Client: My target is a DUF86 domain-containing protein from Acidithiobacillaceae: MPESSELMSALDAVHGRIEVLARRQATGMALPELVAAAVEEAAAMLRIMLSAEHKSYTSDADLLALWKALVKGSPHWNTIRDNCRELIYYQNCLRAERGDALPTRPDRMVMHTLRHIHLYLRSYVEQHGGGQV

The site is a mostly helical surface with an adjoining loop. My starting binder is an antibody Fv: VH: EVQLVQSGAEVKKPGASVKVSCKASGYTSTYYPIHWVRQAPGQGLEWIGGIHPENGAEFYRRKFQGRVTMTADTSTSTVYMELSSLRSEDTAVYYCARTGFRYFHFKYWGQGTLVTVSS VL: DVQVTQSPSSLSASVGDRVTITCRSSESAEFLHLFDELSWYLHKPGKAPQLLIYEASNRASGVPDRFSGSGSGTDFTLTISSLQPEDFATYYCQQNIGYFNTFGQGTKVEIK

Folding the sequences together gives this model.
């Protein structure tokens, strides 16, 4: 299992990319590109946690497959299930051309959801890294 | 404990507007969307729409689009629903509701606000 | 907009009876979601609605085990295995597609 400081450093690197993405969102990034980037960063965070918990996943696993692997034997990860589902929901709406199923500011909702996943994971690591893992 | 407390009953004339407030307490985040649901006399529950207080995302039932405006004051944890161009059929009890987690089912409900539109 | 239809509109029953209410939606939430986004509520006059079931079959916290939900896709059922005096109320199903919600017209369960 990676050391707590290595785990925090990996999550901090993702935070840096999330903040870059937030600036691109604020300057008019197209919604499909934004959603794809958000899904990628969420997946990156889940891979970090899967490695930390010594759980396997395939190199082509999508976001939901990563979450399913993470929650196995560790039901506290149900806390971020709906955040992951929400990102996939936006992706599905865009693929299905169901823009009518999106809120008025889907770009803000996507970024809020992504930041929430990061905050939850970082807080979890902080609470469990101080002498436990 | 999560509580949603709504403003008091209103009596309005046709053509006026009404603004109902919903103050959230028992949690420290405006992370959760607040939805509005009404029930007219002898009728079922009808979803109106909602707003995410922190990011301002809005989602309205088509039939209310153009007549309803939702706003949020995150400093007071309060959401407002304003319904304009009132008609007698808008007479109803109006509820605010919040999900049990950030999603889609309504676990927490306000006490309801009676809005009466006298013809 | 999704249309949601409940059956029956009302029913009369006695304490101890098994009650079944059905809900049909005009489209499946599975297409855009990964789960059935169907919830059941109990509503009594003068009180706020109360969540009973979410995601078709998950009982909400504090809800007695006599309440159960089943179904998938567009067809769903609420079952009350042994009706109690406090269960005489109007029941609503509710489907969401994302943040957009539709309630069924309601089923009033009355004492026989």
């Amino acid at each position: 299992m990676p050391e707590s400081s290595e785990l925090m450093s990996a999550l901090d690197a993702v935070h840096g990319r999330i903040e870059v993405l937030a600036r691109r969102q604020a300057t008019g990034m197209a919604l499909p590109e934004l959603v794809a980037a958000a899904v990628e960063e969420a997946a990156a965070m889940l891979r970090i946690m899967l490695s930390a918990e010594h759980k396997s996943y395939t190199s082509d696993a999508d976001l939901l497959a990563l979450w399913k692997a993470l929650v196995k034997g560790s039901p506290h990860w149900n806390t971020i299930r709906d955040n992951c589902r929400e990102l996939i929901y936006y992706q599905n709406c865009l693929r299905a051309e169901r823009g009518d199923a999106l809120p008025t500011r889907p770009d803000r909702m996507v970024m809020h959801t992504l930041r929430h996943i990061h905050l939850y994971l970082r807080s979890y690591v902080e609470q469990h890294g101080g002498g436990q893992v | 404990e999560v509580q949603l407390v709504q403003s008091g009953a209103e009596v309005k004339k046709p053509g006026a507007s009404v603004k109902v407030s919903c103050k959230a307490s028992g949690y420290t985040s405006t992370y959760y969307p607040i939805h509005w649901v009404r029930q007219a006399p002898g009728q079922g529950l009808e979803w109106i729409g909602g707003i995410h207080p922190e990011n301002g995302a809005e989602f309205y039932r088509r039939k209310f689009q153009g007549r309803v405006t939702m706003t949020a004051d995150t400093s007071t944890s309060t959401v407002y629903m304003e319904l304009s161009s009132l008609r007698s059929e808008d007479t109803a009890v109006y509820y605010c509701a919040r999900t049990g987690f950030r999603y889609f089912h309504f676990k927490y409900w306000g006490q309801g606000t009676l809005v009466t539109v006298s013809s | 907009d999704v249309q949601v239809t409940q059956s029956p509109s009302s029913l009369s029953a006695s304490v101890g009876d098994r009650v079944t209410i059905t809900c049909r939606s005009s489209e499946s939430a599975e297409f855009l979601h990964l789960f059935d986004e169907l919830s059941w509520y109990l509503h009594k006059p003068g009180k706020a609605p109360q969540l009973l079931i979410y995601e078709a079959s998950n009982r909400a916290s504090g809800v007695p085990d006599r309440f159960s939900g089943s179904g998938s896709g567009t067809d769903f059922t609420l079952t009350i295995s042994s009706l109690q005096p406090e269960d005489f109320a109007t029941y609503y199903c509710q489907q969401n597609i994302g943040y957009f919600n539709t309630f069924g017209q309601g089923t009033k369960v009355e004492i026989k």

Consultant: All the structures and outcomes I describe are computed predictions, not measurements. Numbering is sequential along each chain. Binder residues are marked heavy-chain or light-chain; the others belong to the target.

Client: Consider heavy-chain Y31K and F59Y with light-chain E37D. The tyrosine rests against H112 and H116, the phenylalanine grazes P103, and the glutamate pairs with R85. Does this raise, lower, or preserve binding?

Consultant: It sharply lowers predicted binding, and no reliable pose emerges. Losing the ring against the histidines may contribute, but the substitutions cannot be separated.

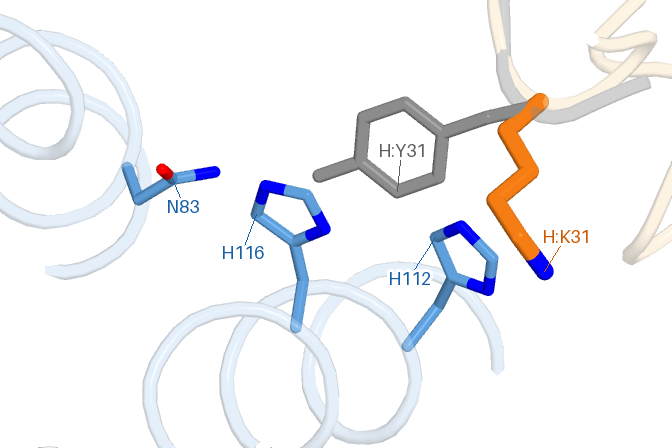
Heavy-chain Y31K is overlaid on the earlier pose near N83, H112 and H116, with the old side chain gray, the new orange and target residues blue. The close-ups each come from a single predicted structure, whose polar contacts are dashed; the text counts only contacts that most of the models share.

Client: Would ordering heavy-chain A57Y, R102F and Y103H give me a better binder? The alanine contacts M109, the arginine has no steady partner, and the tyrosine lies against D82 and E86 while hydrogen-bonding to N83.

Consultant: No, a far worse predicted binder, with uncertain placement. Crowding near M109 or losing the tyrosine's contacts could be responsible.

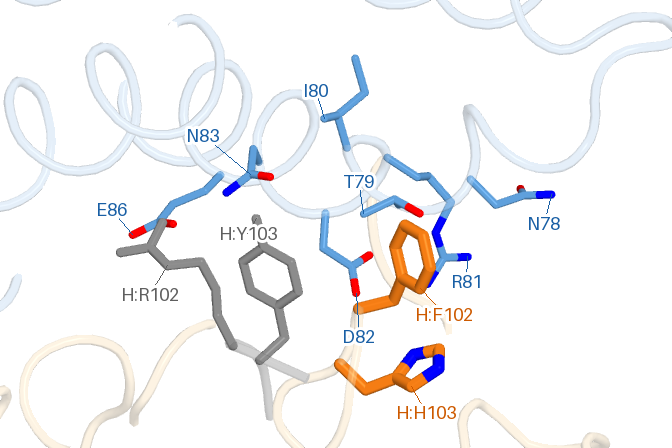
Heavy-chain R102F and Y103H are overlaid on the earlier pose near R81, D82, N83 and E86.

Client: Does the candidate with heavy-chain H52T and R102M bind more tightly than the baseline? The histidine touches M109 and H112; the arginine lacks a consistent contact.

Consultant: No; predicted binding is much weaker, without a dependable pose. Threonine may be too small to replace the ring.

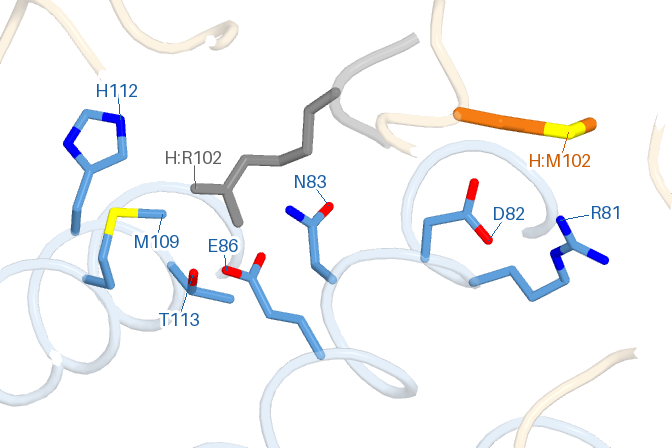
Heavy-chain R102M is overlaid on the earlier pose near R81, D82 and E86.

Client: Are light-chain Y99L and F100V an improvement or a regression? The tyrosine hydrogen-bonds to E86 and meets P103 and M109; the phenylalanine covers A101 and L102.

Consultant: A large predicted regression, with no trustworthy placement. Smaller aliphatic side chains probably cover this loop less well than the two rings.

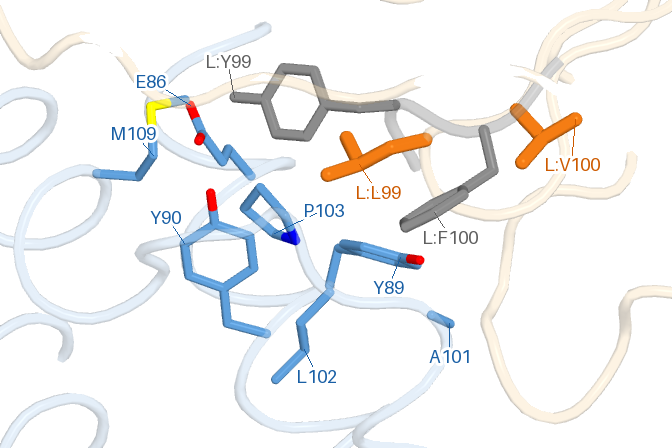
Light-chain Y99L and F100V appear with E86, A101, L102, P103 and M109.

Client: Consider heavy-chain H52K with light-chain F31E and F35E. The histidine contacts M109 and H112, the first phenylalanine A96, and the second R81 and R85. What happens to binding?

Consultant: It is predicted to fall steeply, and the pose is unresolved. Trading three rings for charged groups may sacrifice too much packing, even with arginines nearby.

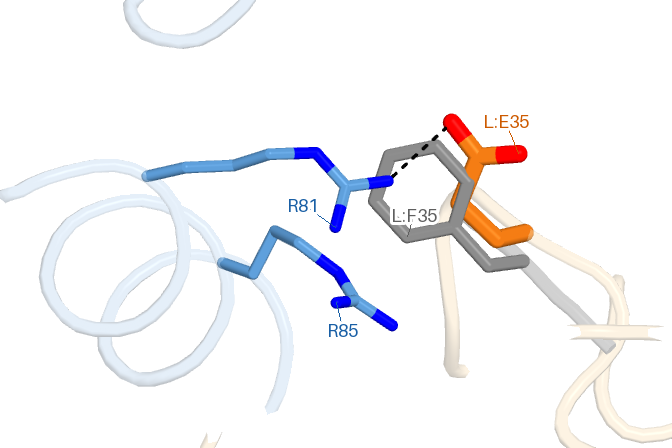
Light-chain F35E is shown beside R81 and R85.

Client: Would light-chain F31L, H33V and Y99F give me a better binder? The phenylalanine touches A96, the histidine Y89, and the tyrosine P103 and M109, besides bonding to E86.

Consultant: Yes, a better predicted binder, which becomes the baseline. Light-chain F99 nestles against E86, Y90, P103 and M109, while the leucine skims R98 and the valine has no steady partner. Elsewhere, heavy-chain Y103 gains a hydrogen bond to E86. The ring at light-chain 99 may matter more than its hydroxyl, though no substitution earns sole credit.

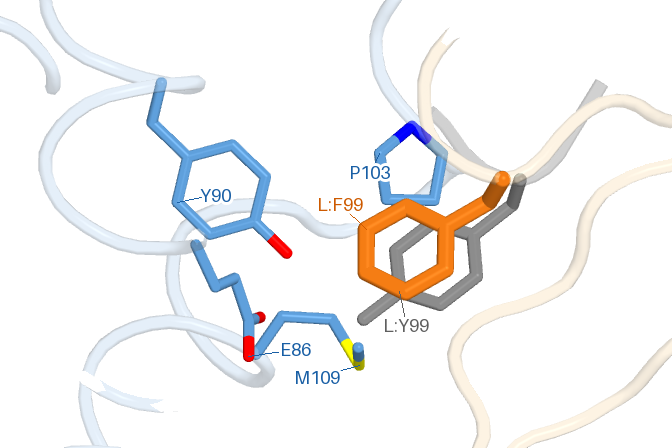
Light-chain Y99F appears among E86, Y90, P103 and M109.

Client: Do heavy-chain F101L and Y103D with light-chain F100Y tighten binding? Heavy-chain F101 contacts N78 and T79, heavy-chain Y103 hydrogen-bonds to D82, N83 and E86, and light-chain F100 meets A101.

Consultant: No; modelled binding is far weaker, with no credible pose. Aspartate beside the acidic D82 and E86 plausibly introduces repulsion.

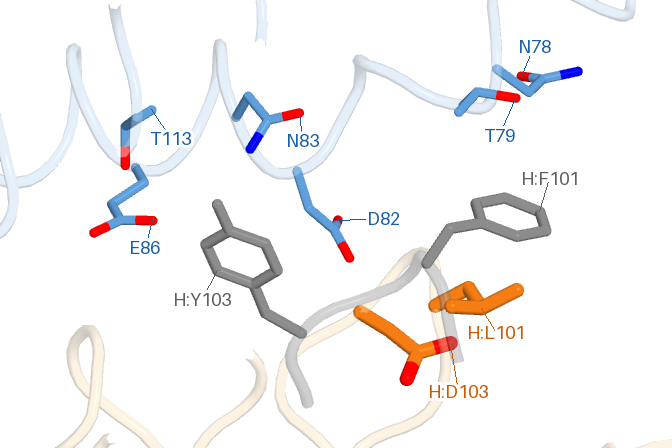
Heavy-chain Y103D and F101L are drawn with N78, T79, D82, N83 and E86.

Client: Is the candidate with heavy-chain F101E, R102S and Y103G an improvement or a regression? It replaces those same two heavy-chain rings, plus an arginine pressed against the like-charged R81.

Consultant: A predicted regression. Serine hydrogen-bonds to R81 and glycine keeps the backbone bond to D82, but glutamate only brushes D82. Relieving the arginine repulsion apparently cannot repay the lost aromatic packing.

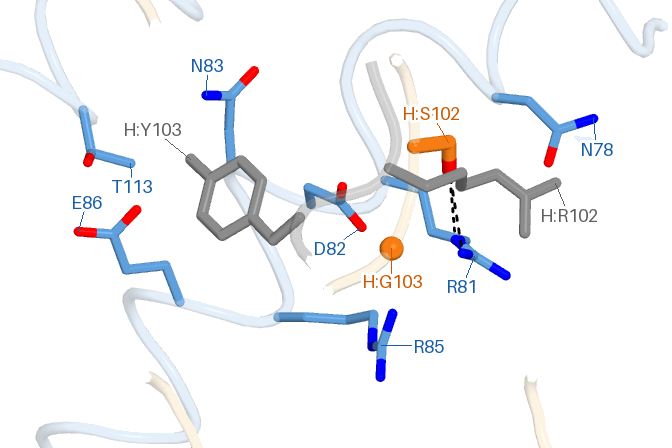
Heavy-chain Y103G and R102S appear with R81, D82, N83 and E86.

Client: Consider heavy-chain P33Y with light-chain L34E. The proline has no stable contact; the leucine touches L64 and bonds to R85 through its backbone. Does binding rise, fall, or hold?

Consultant: It rises in the prediction, and both carry forward. The tyrosine hydrogen-bonds to E86 and leans on M109, while the glutamate retains the leucine's contacts. Filling unused space may help, although neither substitution is tested alone.

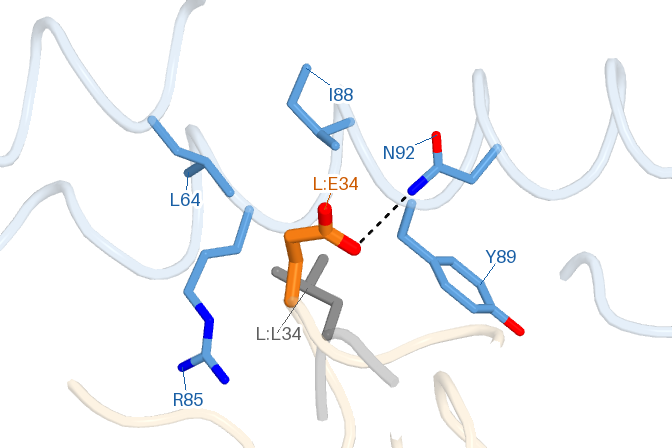
Light-chain L34E is shown with L64, R85, I88 and Y89.

Client: Would ordering heavy-chain F101D and R102S with light-chain F35D improve my binder? Heavy-chain F101 touches T79, the arginine bonds to N78 near R81 and R85, and light-chain F35 covers R85, E86 and Y89.

Consultant: No, the expected result is a worse binder. The new heavy-chain residues make only glancing contacts, and light-chain D35 makes no lasting one. Lost packing is a likely cause.

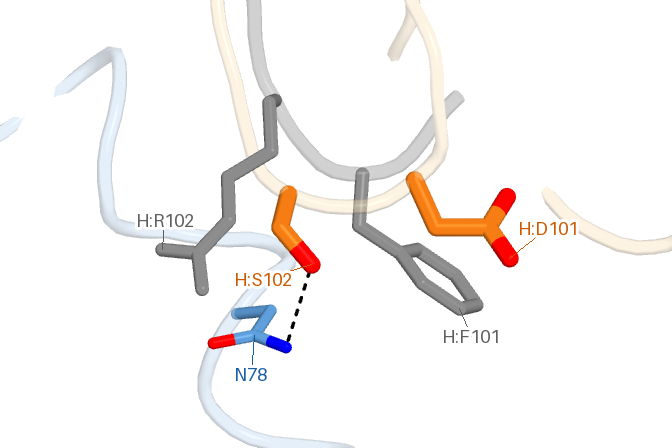
Heavy-chain R102S and F101D appear near N78, with the old binder overlaid on the new pose.

Client: Does heavy-chain N55L with light-chain I97V and G98I bind more tightly than the baseline? The asparagine just reaches R108, M109 and H112; both light-chain residues graze Y89.

Consultant: Yes, predicted binding is tighter, making this the baseline. The leucine settles against M109 and H112, with a backbone bond to R105. The new isoleucine contacts R85 and Y89, while valine remains marginal. Added hydrophobic surface probably turns near misses into useful packing.

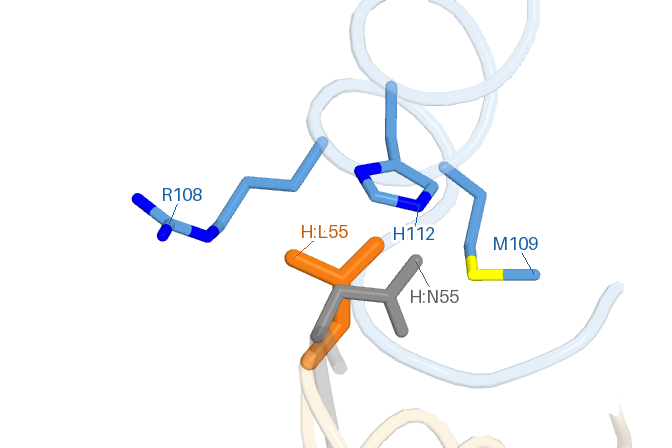
Heavy-chain N55L is drawn beside R108, M109 and H112.

Client: Is heavy-chain H52Y with light-chain E55T and F99Y an improvement or a regression? The histidine touches M109, the glutamate pairs with R81, and the phenylalanine meets E86, Y89, Y90, P103 and M109.

Consultant: A predicted improvement, and all three are kept. Heavy-chain Y52 adds packing and a hydrogen bond to H112, and the restored light-chain Y99 bonds to E86 and Y90. These gains may outweigh the salt bridge that threonine gives up.

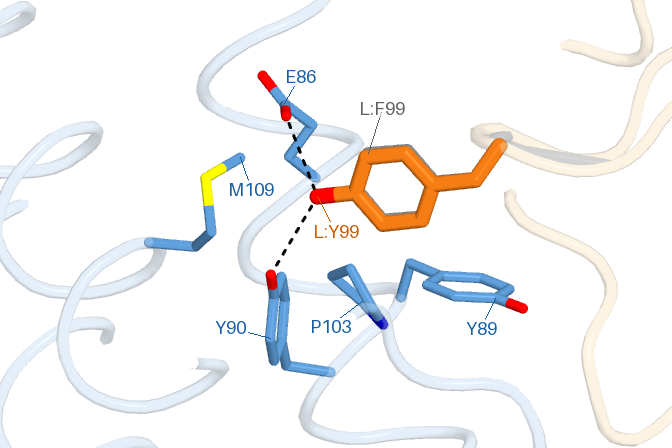
Light-chain F99Y appears among E86, Y89, Y90, P103 and M109.

Client: Consider heavy-chain Y31H and Y52W. The first tyrosine bonds to N83, E86 and T113 and rests on H112 and H116; the second contacts M109 and bonds to H112. How does binding respond?

Consultant: Predicted binding drops. Histidine keeps only H116, and tryptophan touches M109 and H112 without the hydrogen bond. The missing hydroxyls may explain this pair's result.

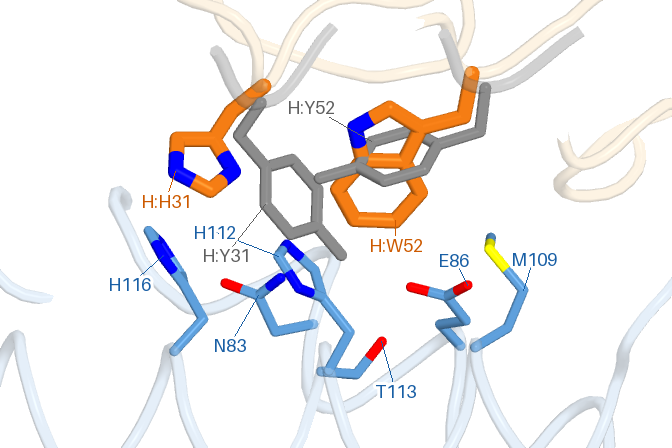
Heavy-chain Y31H and Y52W are shown with N83, E86, M109, H112 and H116.

Client: Would heavy-chain Y31K with light-chain F35D and E37D give me a better binder? That tyrosine has the contacts just described, the phenylalanine covers L64, W67, K68 and R85, and the glutamate pairs with R81 and R85.

Consultant: No, a roughly equivalent predicted binder, so the baseline stays. Lysine hardly reaches H112 and H116, but light-chain D35 forms a salt bridge with R81, and light-chain D37 keeps both bridges despite nearing D82. The new pairing may offset the losses. Heavy-chain Y31K and light-chain E37D also appear in the first candidate, so their effect may depend on context.

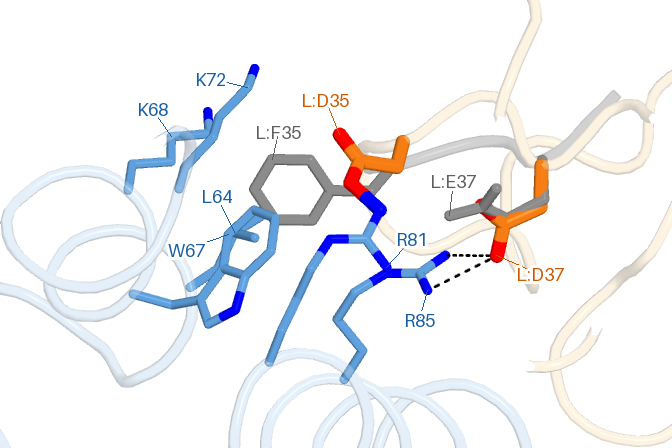
Light-chain F35D and E37D appear with L64, W67, K68, R81 and R85.

Client: Do heavy-chain Y52L, L55S and G56W tighten binding? The tyrosine and leucine both contact M109 and H112, the leucine also engages R105 and R108, and the glycine skims T104 and R105.

Consultant: No; computed binding is much weaker. Heavy-chain L52 retains only M109, serine has no steady contact, and tryptophan scarcely reaches the target. Uncovering the M109 and H112 patch is the likely cost.

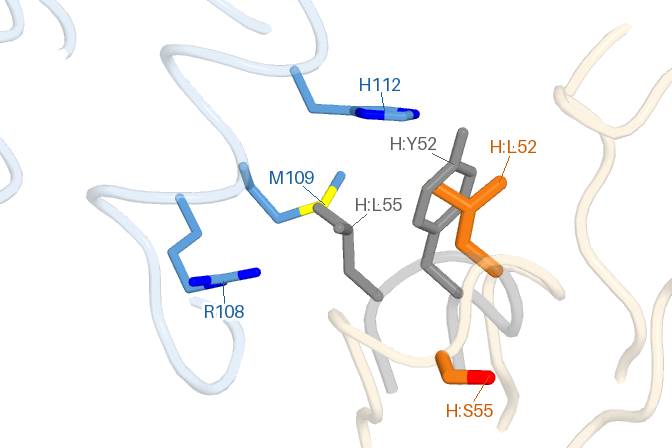
Heavy-chain L55S and Y52L are drawn beside R108, M109 and H112.

Client: Which design is best overall?

Consultant: The one carrying heavy-chain P33Y, H52Y and N55L with light-chain F31L, H33V, L34E, E55T, I97V and G98I. It is predicted to be far better than the start, with a confidently modelled interface: VH: EVQLVQSGAEVKKPGASVKVSCKASGYTSTYYYIHWVRQAPGQGLEWIGGIYPELGAEFYRRKFQGRVTMTADTSTSTVYMELSSLRSEDTAVYYCARTGFRYFHFKYWGQGTLVTVSS VL: DVQVTQSPSSLSASVGDRVTITCRSSESAELLVEFDELSWYLHKPGKAPQLLIYTASNRASGVPDRFSGSGSGTDFTLTISSLQPEDFATYYCQQNVIYFNTFGQGTKVEIK

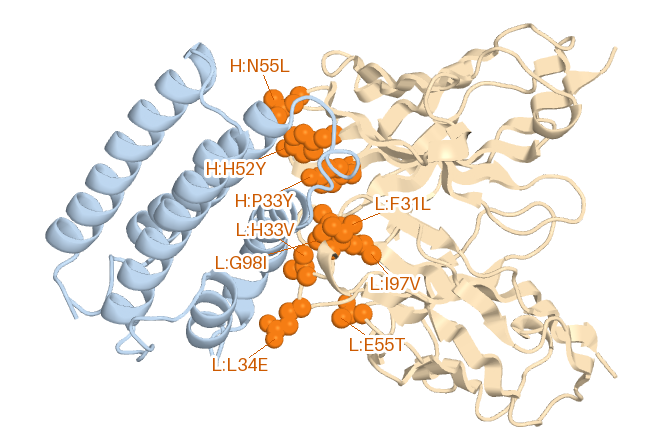
The whole final complex shows the target in pale blue and the binder in pale orange, with side chains differing from the start as orange spheres.

Client: What does this target want from a binder?

Consultant: The predictions favor side chains that both pack and hydrogen-bond: tyrosines at heavy-chain 31, 33 and 52 and light-chain 99, around E86, M109 and H112. Phenylalanine also serves at light-chain 99, and lysine at heavy-chain 31 is tolerated in one combination.

They also favor hydrophobic cover, with leucine at heavy-chain 55 against M109 and H112, and isoleucine at light-chain 98 against R85 and Y89. The best design retains rings at heavy-chain 101 and 103 and light-chain 100, plus an acid at light-chain 37 facing R81 and R85.

They disfavor acids at heavy-chain 101 or 103 near D82, losing the ring at heavy-chain 52, and shrinking light-chain 99 and 100 together. Because every candidate combines substitutions, preferences at individual positions remain inferences.